The target is the protein with UniProt accession O67189: METTIFQFQKTFFTKPPKERVFVLHGEEQYLIRTFLSKLKEKYGENYTVLWGDEISEEEFYTALSETSIFGGSKEKAVVIYNFGDFLKKLGRKKKEKERLIKVLRNVKSNYVFIVYDAKLQKQELSSEPLKSVASFGGIVVANRLSKERIKQLVLKKFKEKGINVENDALEYLLQLTGYNLMELKLEVEKLIDYASEKKILTLDEVKRVAFSVSENVNVFEFVDLLLLKDYEKALKVLDSLISFGIHPLQIMKILSSYALKLYTLKRLEEKGEDLNKAMESVGIKNNFLKMKFKSYLKANSKEDLKNLILSLQRIDAFSKLYFQDTVQLLRDFLTSRLEREVVKNTSHGG

The starting binder is this nanobody, numbered sequentially along its chain: QLQLVETGGGLVKPGGSLRLSCVVSGFTFSSYEMAWVRQAPGKELEWVSDITRSGEFTYYADSVKGRFTISTDNAKNTLYLQMSSLKPEDTAVYYCARDTWWEASPFDYWGQGTQVTVSS

Structure prediction before any mutation:
């Protein structure tokens, strides 16, 4: 069967279907996560998670056939992540795929949920083993909510708490998170706490709250400014991060990860790869992040990114081998880049 | 225990009006957001409207704005949907649902639905 996550949630928790194996996929991962949260609540200790990149073939088949001997319920909910990685371990052998399909078809006592972290393409759904799962089980899609519906949900939450949010502040928050419901929930809850007494949120306050506190969001603001070559603001944000106790190695890790992903994307573009697919291949699936990475690619040449990577490797090596202060090395890097911009502008001034 | 019971559906001519009711039991009505969701024949479930816990703020899908009004009566634990200027496209089974997308799964409890048919 094929159905949507809303329809599936409505029926599964009132009158469970006869099918036992389901593929969950889609652009709206929040809806999949909330379905699985309700599933975990229902099944308790009979809720089992399998990681396809970590589990052996034997362990996988044992988990699918094993019935619970504890509690009142005889059935389990088995949730499988990284199923694509498990399929890679099986290889291209037709016999092994046929065995997998046979095992999945013969699940009788348990429910099995194969969870994907993205929307599957029509060709992927038409390939084995998923083609067979569509026949004897179900395909459940979590489609993206409209941007207007997401905006309404966020606005409703603020109004419920009596908080007036300025329109530009709300739009900034939506763009910052890329309309991602999981990220929005976290940021909205923080903003509600911040505005609990004042009852008003301005654009400057949203920018300040998303920047403050020991969370990766503040490091991402630094990385954003650096990659867009706003070195003056990046220096100010760096100083703020250090004053809040953010460890310099955390900053280096995130920045290095972004620089490497961007360099990889430049290489894939040179090979003629579709940018959207290339972004997904390096783990960039969020629409907000895709938009930001497009901006970073426009602002940086391949040579810029290579030089950034080499500079970050040098900073890391110097702090480890020569016991030099990582923060000061980062500051020196940014100051050198800012001084180049000033010299460049003065030389062409006019 | 938890029950949501929709009533008030029926056959109506285009341009007509209906009022749907949803009587709720088994939870504190004013502690949860409530929604109307519909499913036309052969179509996916479509969100129609929701209302805040206080009843103070209401939200509508673009397809029904200006024609439908959601409201509550907390004393009667009842959710309403006043539908006017009905169109054949509004023909569907209408469900009331508890909306908990911040704390739990969206639409974690559903009623059995009431049929609305808009036909000449």
């Amino acid at each position: 069967m094929e159905t949507t996550i809303f329809q599936f949630q409505k029926t599964f928790f009132t009158k469970p279907p006869k099918e036992r194996v389901f593929v969950l996929h889609g652009e709206e991962q929040y809806l999949i996560r909330t379905f699985l949260s309700k599933l975990k609540e229902k099944y308790g200790e009979n809720y089992t998670v399998l990681w396809g990149d970590e589990i052996s073939e034997e362990e996988f088949y044992t988990a699918l056939s094993e019935t619970s001997i504890f509690g009142g319920s005889k059935e389990k909910a088995v949730v499988i992540y990284n199923f694509g990685d498990f399929l890679k371990k099986l290889g291209r052998k037709k016999k092994e795929k046929e065995r997998l399909i046979k095992v999945l078809r013969n699940v009788k006592s348990n429910y099995v949920f194969i969870v994907y972290d993205a929307k599957l393409q029509k060709q992927e759904l038409s390939s084995e083993p998923l083609k067979s799962v569509a026949s004897f089980g179900g395909i459940v899609v979590a489609n993206r909510l409209s941007k207007e519906r997401i905006k309404q949900l966020v606005l409703k939450k603020f109004k419920e708490k009596g908080i007036n949010v300025e329109n530009d502040a709300l739009e900034y928050l939506l763009q910052l998170t890329g309309y991602n419901l999981m990220e929005l929930k976290l940021e909205v809850e923080k903003l509600i706490d911040y505005a609990s007494e004042k009852k008003i949120l301005t654009l400057d306050e949203v920018k300040r709250v998303a920047f403050s506190v020991s969370e990766n969001v503040n490091v991402f603001e630094f990385v954003d400014l650096l990659l867009l070559k706003d070195y003056e603001k990046a220096l100010k944000v760096l100083d703020s991060l250090i004053s809040f106790g953010i460890h310099p190695l955390q900053i280096m890790k995130i920045l290095s990860s972004y620089a490497l992903k961007l360099y990889t994307l430049k290489r894939l573009e040179e090979k003629g790869e579709d940018l959207n697919k290339a972004m997904e291949s390096v783990g960039i699936k969020n629409n907000f992040l895709k938009m930001k990475f497009k901006s970073y690619l426009k602002a940086n040449s391949k040579e810029d990114l290579k030089n950034l990577i080499l500079s970050l490797q040098r900073i890391d090596a110097f702090s480890k081998l020569y016991f030099q202060d990582t923060v000061q090395l980062l500051r020196d890097f940014l100051t050198s880049r800012l001084e180049r911009e000033v010299v460049k502008n003065t030389s062409h001034g006019g | 225990q938890l029950q949501l019971v929709e009533t008030g559906g029926g056959l109506v001519k285009p341009g007509g009006s209906l009022r749907l009711s949803c009587v709720v039991s088994g939870f504190t009505f004013s502690s949860y957001e409530m929604a109307w969701v519909r499913q036309a024949p052969g179509k996916e479930l479509e969100w129609v409207s929701d209302i805040t816990r206080s009843g103070e703020f209401t939200y509508y899908a673009d397809s029904v704005k200006g024609r439908f009004t959601i409201s509550t009566d907390n004393a009667k634990n009842t959710l309403y949907l006043q539908m006017s200027s009905l169109k054949p496209e509004d023909t569907a089974v209408y469900y009331c649902a508890r909306d908990t997308w911040w704390e739990a799964s969206p639409f974690d409890y559903w009623g059995q639905g009431t049929q609305v048919t808009v036909s000449s």

Every structure and outcome here is computed, with nothing measured in a lab.

Problem: The binder's Trp101, in CDR3, rests against the target's Tyr30, Leu153 and Leu181, with a backbone hydrogen bond to Tyr30. Is binding predicted to be better or worse with leucine in place of Trp101?

Solution: Worse, so the starting design remains the baseline. The variant cannot be placed reliably on the target. Leucine may be too small for this hydrophobic patch.

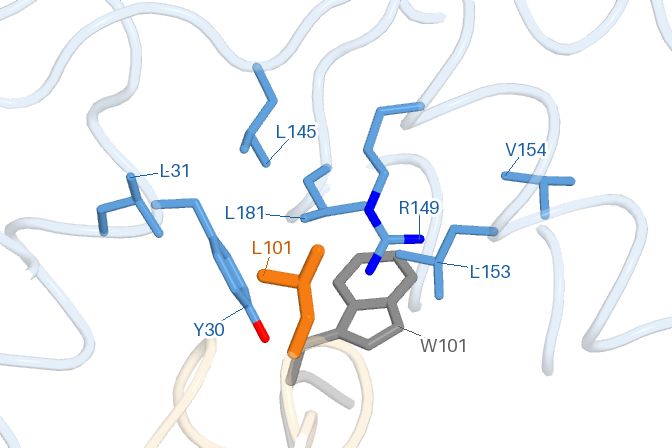
Leucine (orange) in place of Trp101 (gray), with target residues in blue, including Tyr30, Leu153 and Leu181. Each close-up shows one of several predicted models, with close polar atoms joined by dashes; the text follows the consensus of the predictions, so the two can differ.

Problem: In CDR2, Thr52 touches the target's Lys156. Does glutamate in place of Thr52 make the modelled binder stickier?

Solution: No, it is predicted to be less sticky, with no dependable binding position. A negative charge might suit Lys156, but the target's nearby Glu160 could repel it.

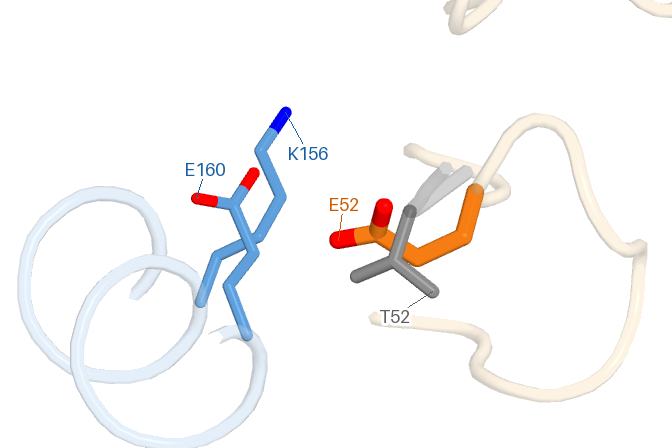
Glutamate in place of Thr52, with the target's Lys156 and Glu160.

Problem: Back at the target's Tyr30 and its neighboring leucines, if glutamine in place of Trp101 is the only difference from the baseline, does predicted binding remain the same?

Solution: No, it falls sharply, and the arrangement of the complex becomes uncertain. A polar amide probably suits this greasy surface even less than leucine does.

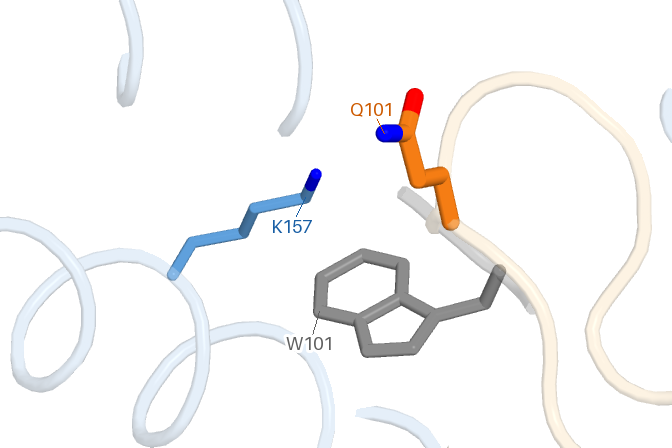
Glutamine in place of Trp101, with the target's Lys157 and the old binder overlaid on the new pose.

Problem: At the same patch, a design with phenylalanine in place of Trp101 is predicted to bind about as well as the baseline. True or false?

Solution: False, narrowly. It does slightly better and becomes the baseline. Phe101 keeps the hydrogen bond and the same three packing partners. Elsewhere, the binder gains contacts with the target's Glu160 and loses some with Gln9, Lys10 and Lys38. Given the leucine and glutamine results, an aromatic ring seems to be what matters here.

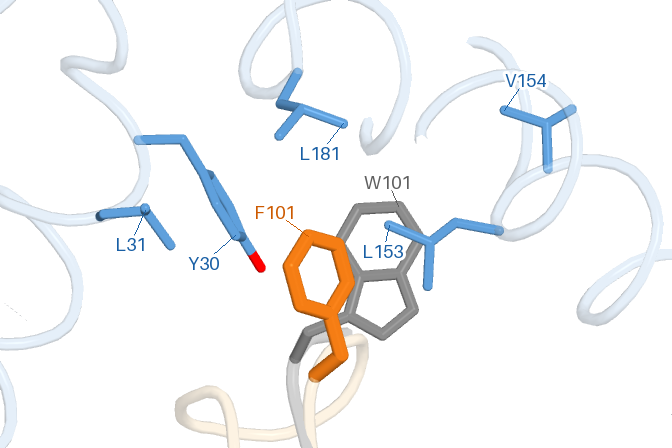
Phenylalanine in place of Trp101, with the target's Tyr30, Leu31, Leu153, Val154 and Leu181.

Problem: Ser105, in CDR3, hydrogen-bonds to the target's Gln9 and leans on Thr34. Is binding expected to be better or worse with asparagine in place of Ser105?

Solution: Far worse, and no convincing complex emerges. The longer polar side chain may not fit against these target helices.

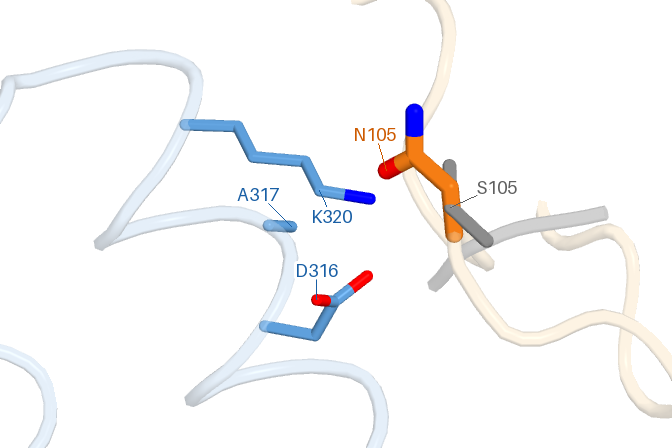
Asparagine in place of Ser105, with the target's Asp316, Ala317 and Lys320 and the old binder overlaid on the new pose.

Problem: Glu33, in CDR1, forms a salt bridge with the target's Lys156 but also touches the like-charged Glu160. Does methionine in place of Glu33 make the binder stickier?

Solution: No, it is predicted to be much less sticky, and its placement is unclear. The salt bridge likely outweighs any repulsion from Glu160.

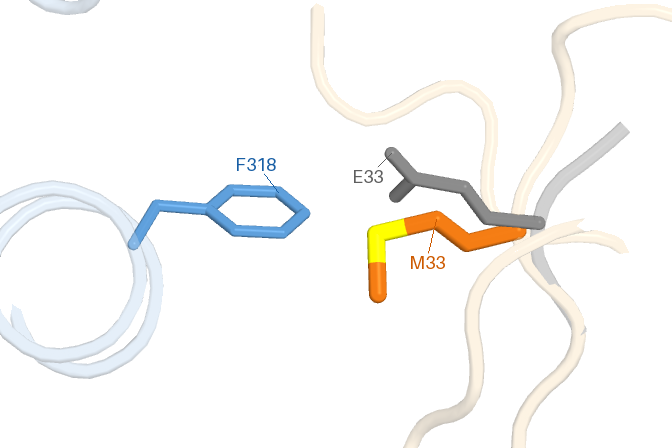
Methionine in place of Glu33, with the target's Phe318 and the old binder overlaid on the new pose.

Problem: The binder's Thr52 now touches both Lys156 and Glu160 on the target. With lysine in place of Thr52 as the only change, does computed binding stay the same?

Solution: No, it drops steeply, leaving no trustworthy contacts to inspect. Both charges fare poorly here, which suggests that a small, neutral residue fits best between oppositely charged neighbors.

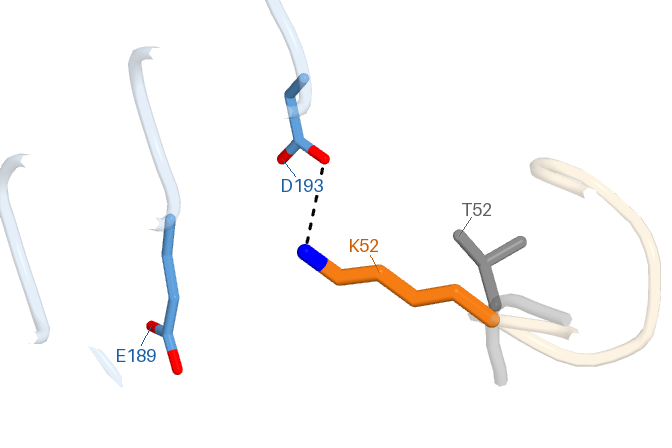
Lysine in place of Thr52, with the target's Glu189 and Asp193 and the old binder overlaid on the new pose.

Problem: Valine in place of Ser105 removes the hydroxyl that bonds to the target's Gln9. This design and the baseline bind about equally in the prediction: true or false?

Solution: False. It does far better and is the new baseline. Val105 nestles against the target's Gln9 and Lys38, although the binder's Pro106 and Asp108 lose backbone hydrogen bonds to those residues. Phe101 also reaches the target's Leu31, and framework Glu44 hydrogen-bonds to the target's Thr4. Compact, nonpolar packing appears to serve this spot better than the polar groups of serine or asparagine.

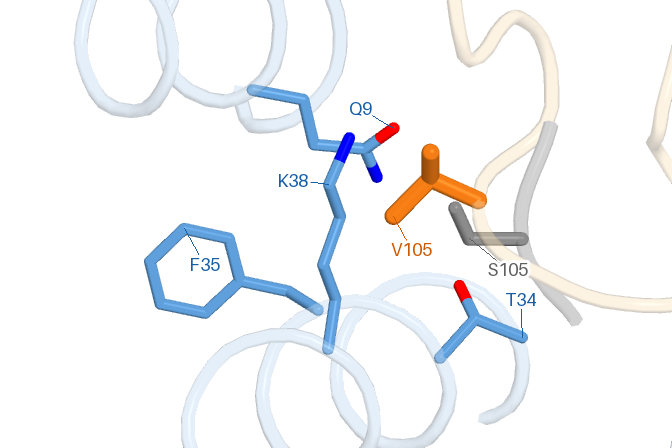
Valine in place of Ser105, with the target's Gln9, Thr34, Phe35 and Lys38.

Problem: Glu33 still pairs with the target's Lys156, while Ala104 in CDR3 only grazes the target's Thr34. Is predicted binding better or worse with tryptophan in place of Glu33 and phenylalanine in place of Ala104?

Solution: Far worse, with no settled binding position. The lost salt bridge, the added bulk or both could be responsible.

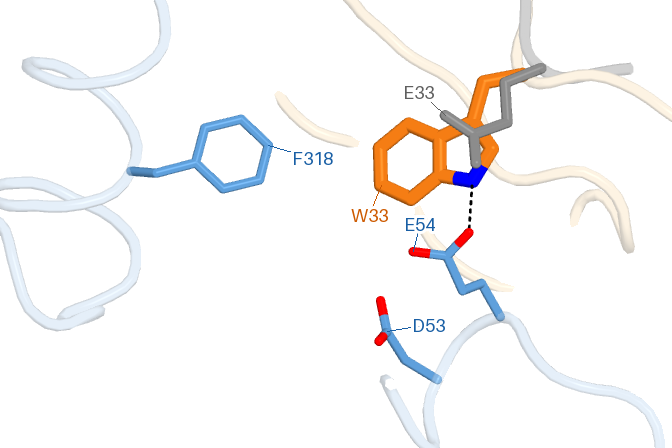
Tryptophan in place of Glu33, with the target's Asp53, Glu54 and Phe318 and the old binder overlaid on the new pose.

Problem: Phe101 now contacts the target's Tyr30, Leu31, Leu145, Leu153 and Leu181, and Ala104 skims its Thr34. Do leucine in place of Phe101 and asparagine in place of Ala104 make the binder stickier?

Solution: No, it is predicted to be far less sticky. Leu101 holds on to Tyr30 and Leu153 but loses the other leucines, while Asn104 only brushes the target. Thinner packing fits the earlier leucine result, though this design cannot separate the two replacements.

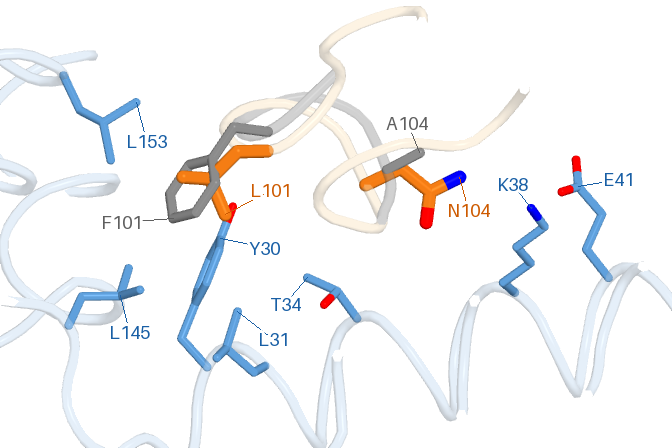
Leucine in place of Phe101 and asparagine in place of Ala104, with target residues including Tyr30, Thr34, Lys38 and Leu153.

Problem: Asp99, in CDR3, makes another salt bridge to the target's Lys156. If serine in place of Asp99 is the only difference, does modelled binding hold steady?

Solution: No, it decreases greatly, and the docking becomes unreliable. Serine is uncharged, so the missing salt bridge is the likely cause.

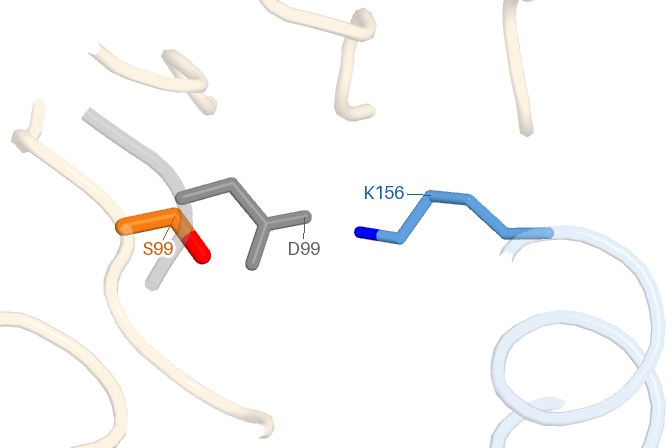
Serine in place of Asp99, with the target's Lys156.

Problem: Phe57, in CDR2, lies against the target's Lys159, and Ala104 hardly reaches its Thr34. Tyrosine in place of Phe57 plus glycine in place of Ala104 leaves predicted binding about equal. True or false?

Solution: False. It improves, and both replacements join the baseline. Tyr57 still lies against Lys159, Gly104 grazes the target's Tyr30 and Thr34, and Phe101 loses touch with Leu31. These contacts do not explain the gain, and neither replacement can take the credit alone.

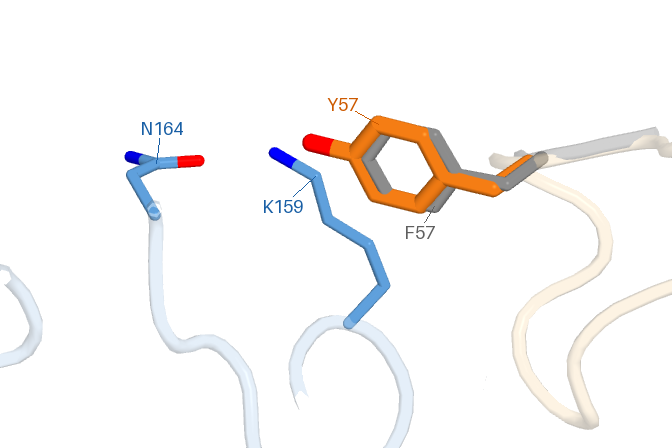
Tyrosine in place of Phe57, with the target's Lys159 and Asn164.

Problem: Asp50, in CDR2, forms salt bridges with the target's Arg149 and Lys156. Should we expect better or worse binding with threonine in place of Asp50?

Solution: The prediction is far worse, with no well-defined complex. A neutral side chain presumably leaves those positive charges poorly balanced.

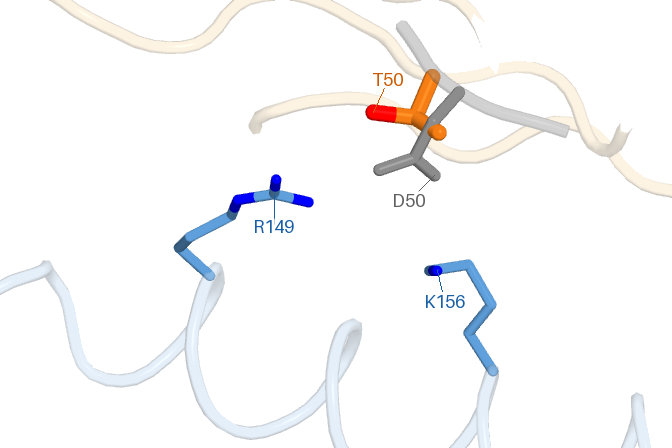
Threonine in place of Asp50, with the target's Arg149 and Lys156.

Problem: The binder's Tyr57 rests on the target's Lys159. Does glutamine in place of Tyr57 make the design stickier?

Solution: No, it is computed to be less sticky, so tyrosine stays. Gln57 still touches Lys159, but the binder's Arg53 loses its packing against the target's Glu160. A flat ring may support the lysine's hydrocarbon stem better than a flexible amide does.

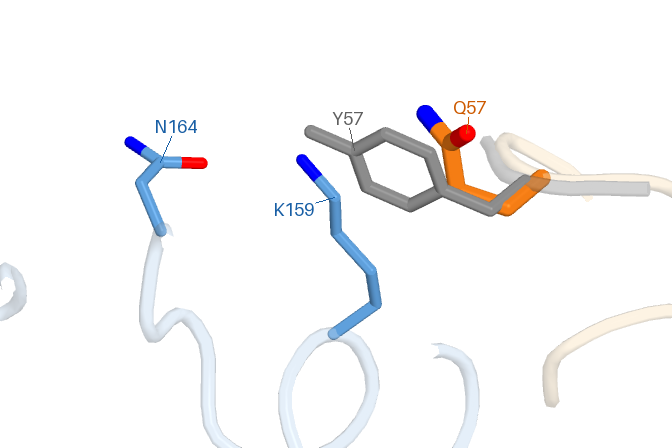
Glutamine in place of Tyr57, with the target's Lys159 and Asn164.

The best design overall carries Tyr57, Phe101, Gly104 and Val105. It has a confidently modelled interface and is predicted to bind far better than the start.

Its sequence is: QLQLVETGGGLVKPGGSLRLSCVVSGFTFSSYEMAWVRQAPGKELEWVSDITRSGEYTYYADSVKGRFTISTDNAKNTLYLQMSSLKPEDTAVYYCARDTFWEGVPFDYWGQGTQVTVSS

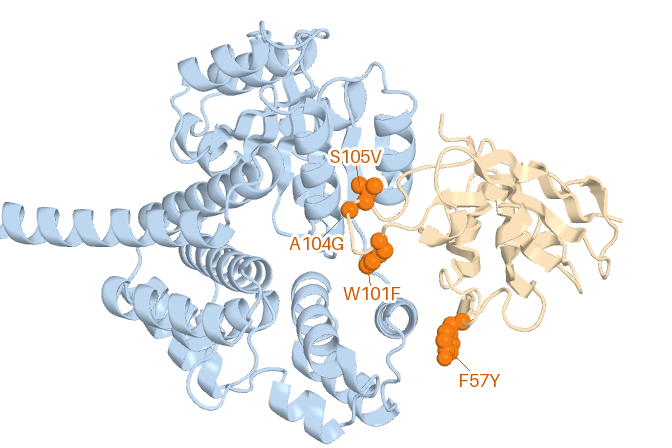
The final complex, with the target in pale blue, the binder in pale orange and side chains that differ from the start as orange spheres.

For this target, the predictions favor acidic side chains at binder positions 33, 50 and 99, gathered around the target's Lys156, with Asp50 also reaching Arg149. They favor an aromatic ring at 101 for the target's Tyr30 and nearby leucines, another at 57 against its Lys159, and a compact nonpolar residue at 105 beside its Gln9 and Lys38. A small residue looks preferable at 104, though that position only changes alongside others. They argue against neutralizing any of the three acids, putting a long charged side chain at 52, using asparagine at 105, or giving up either ring.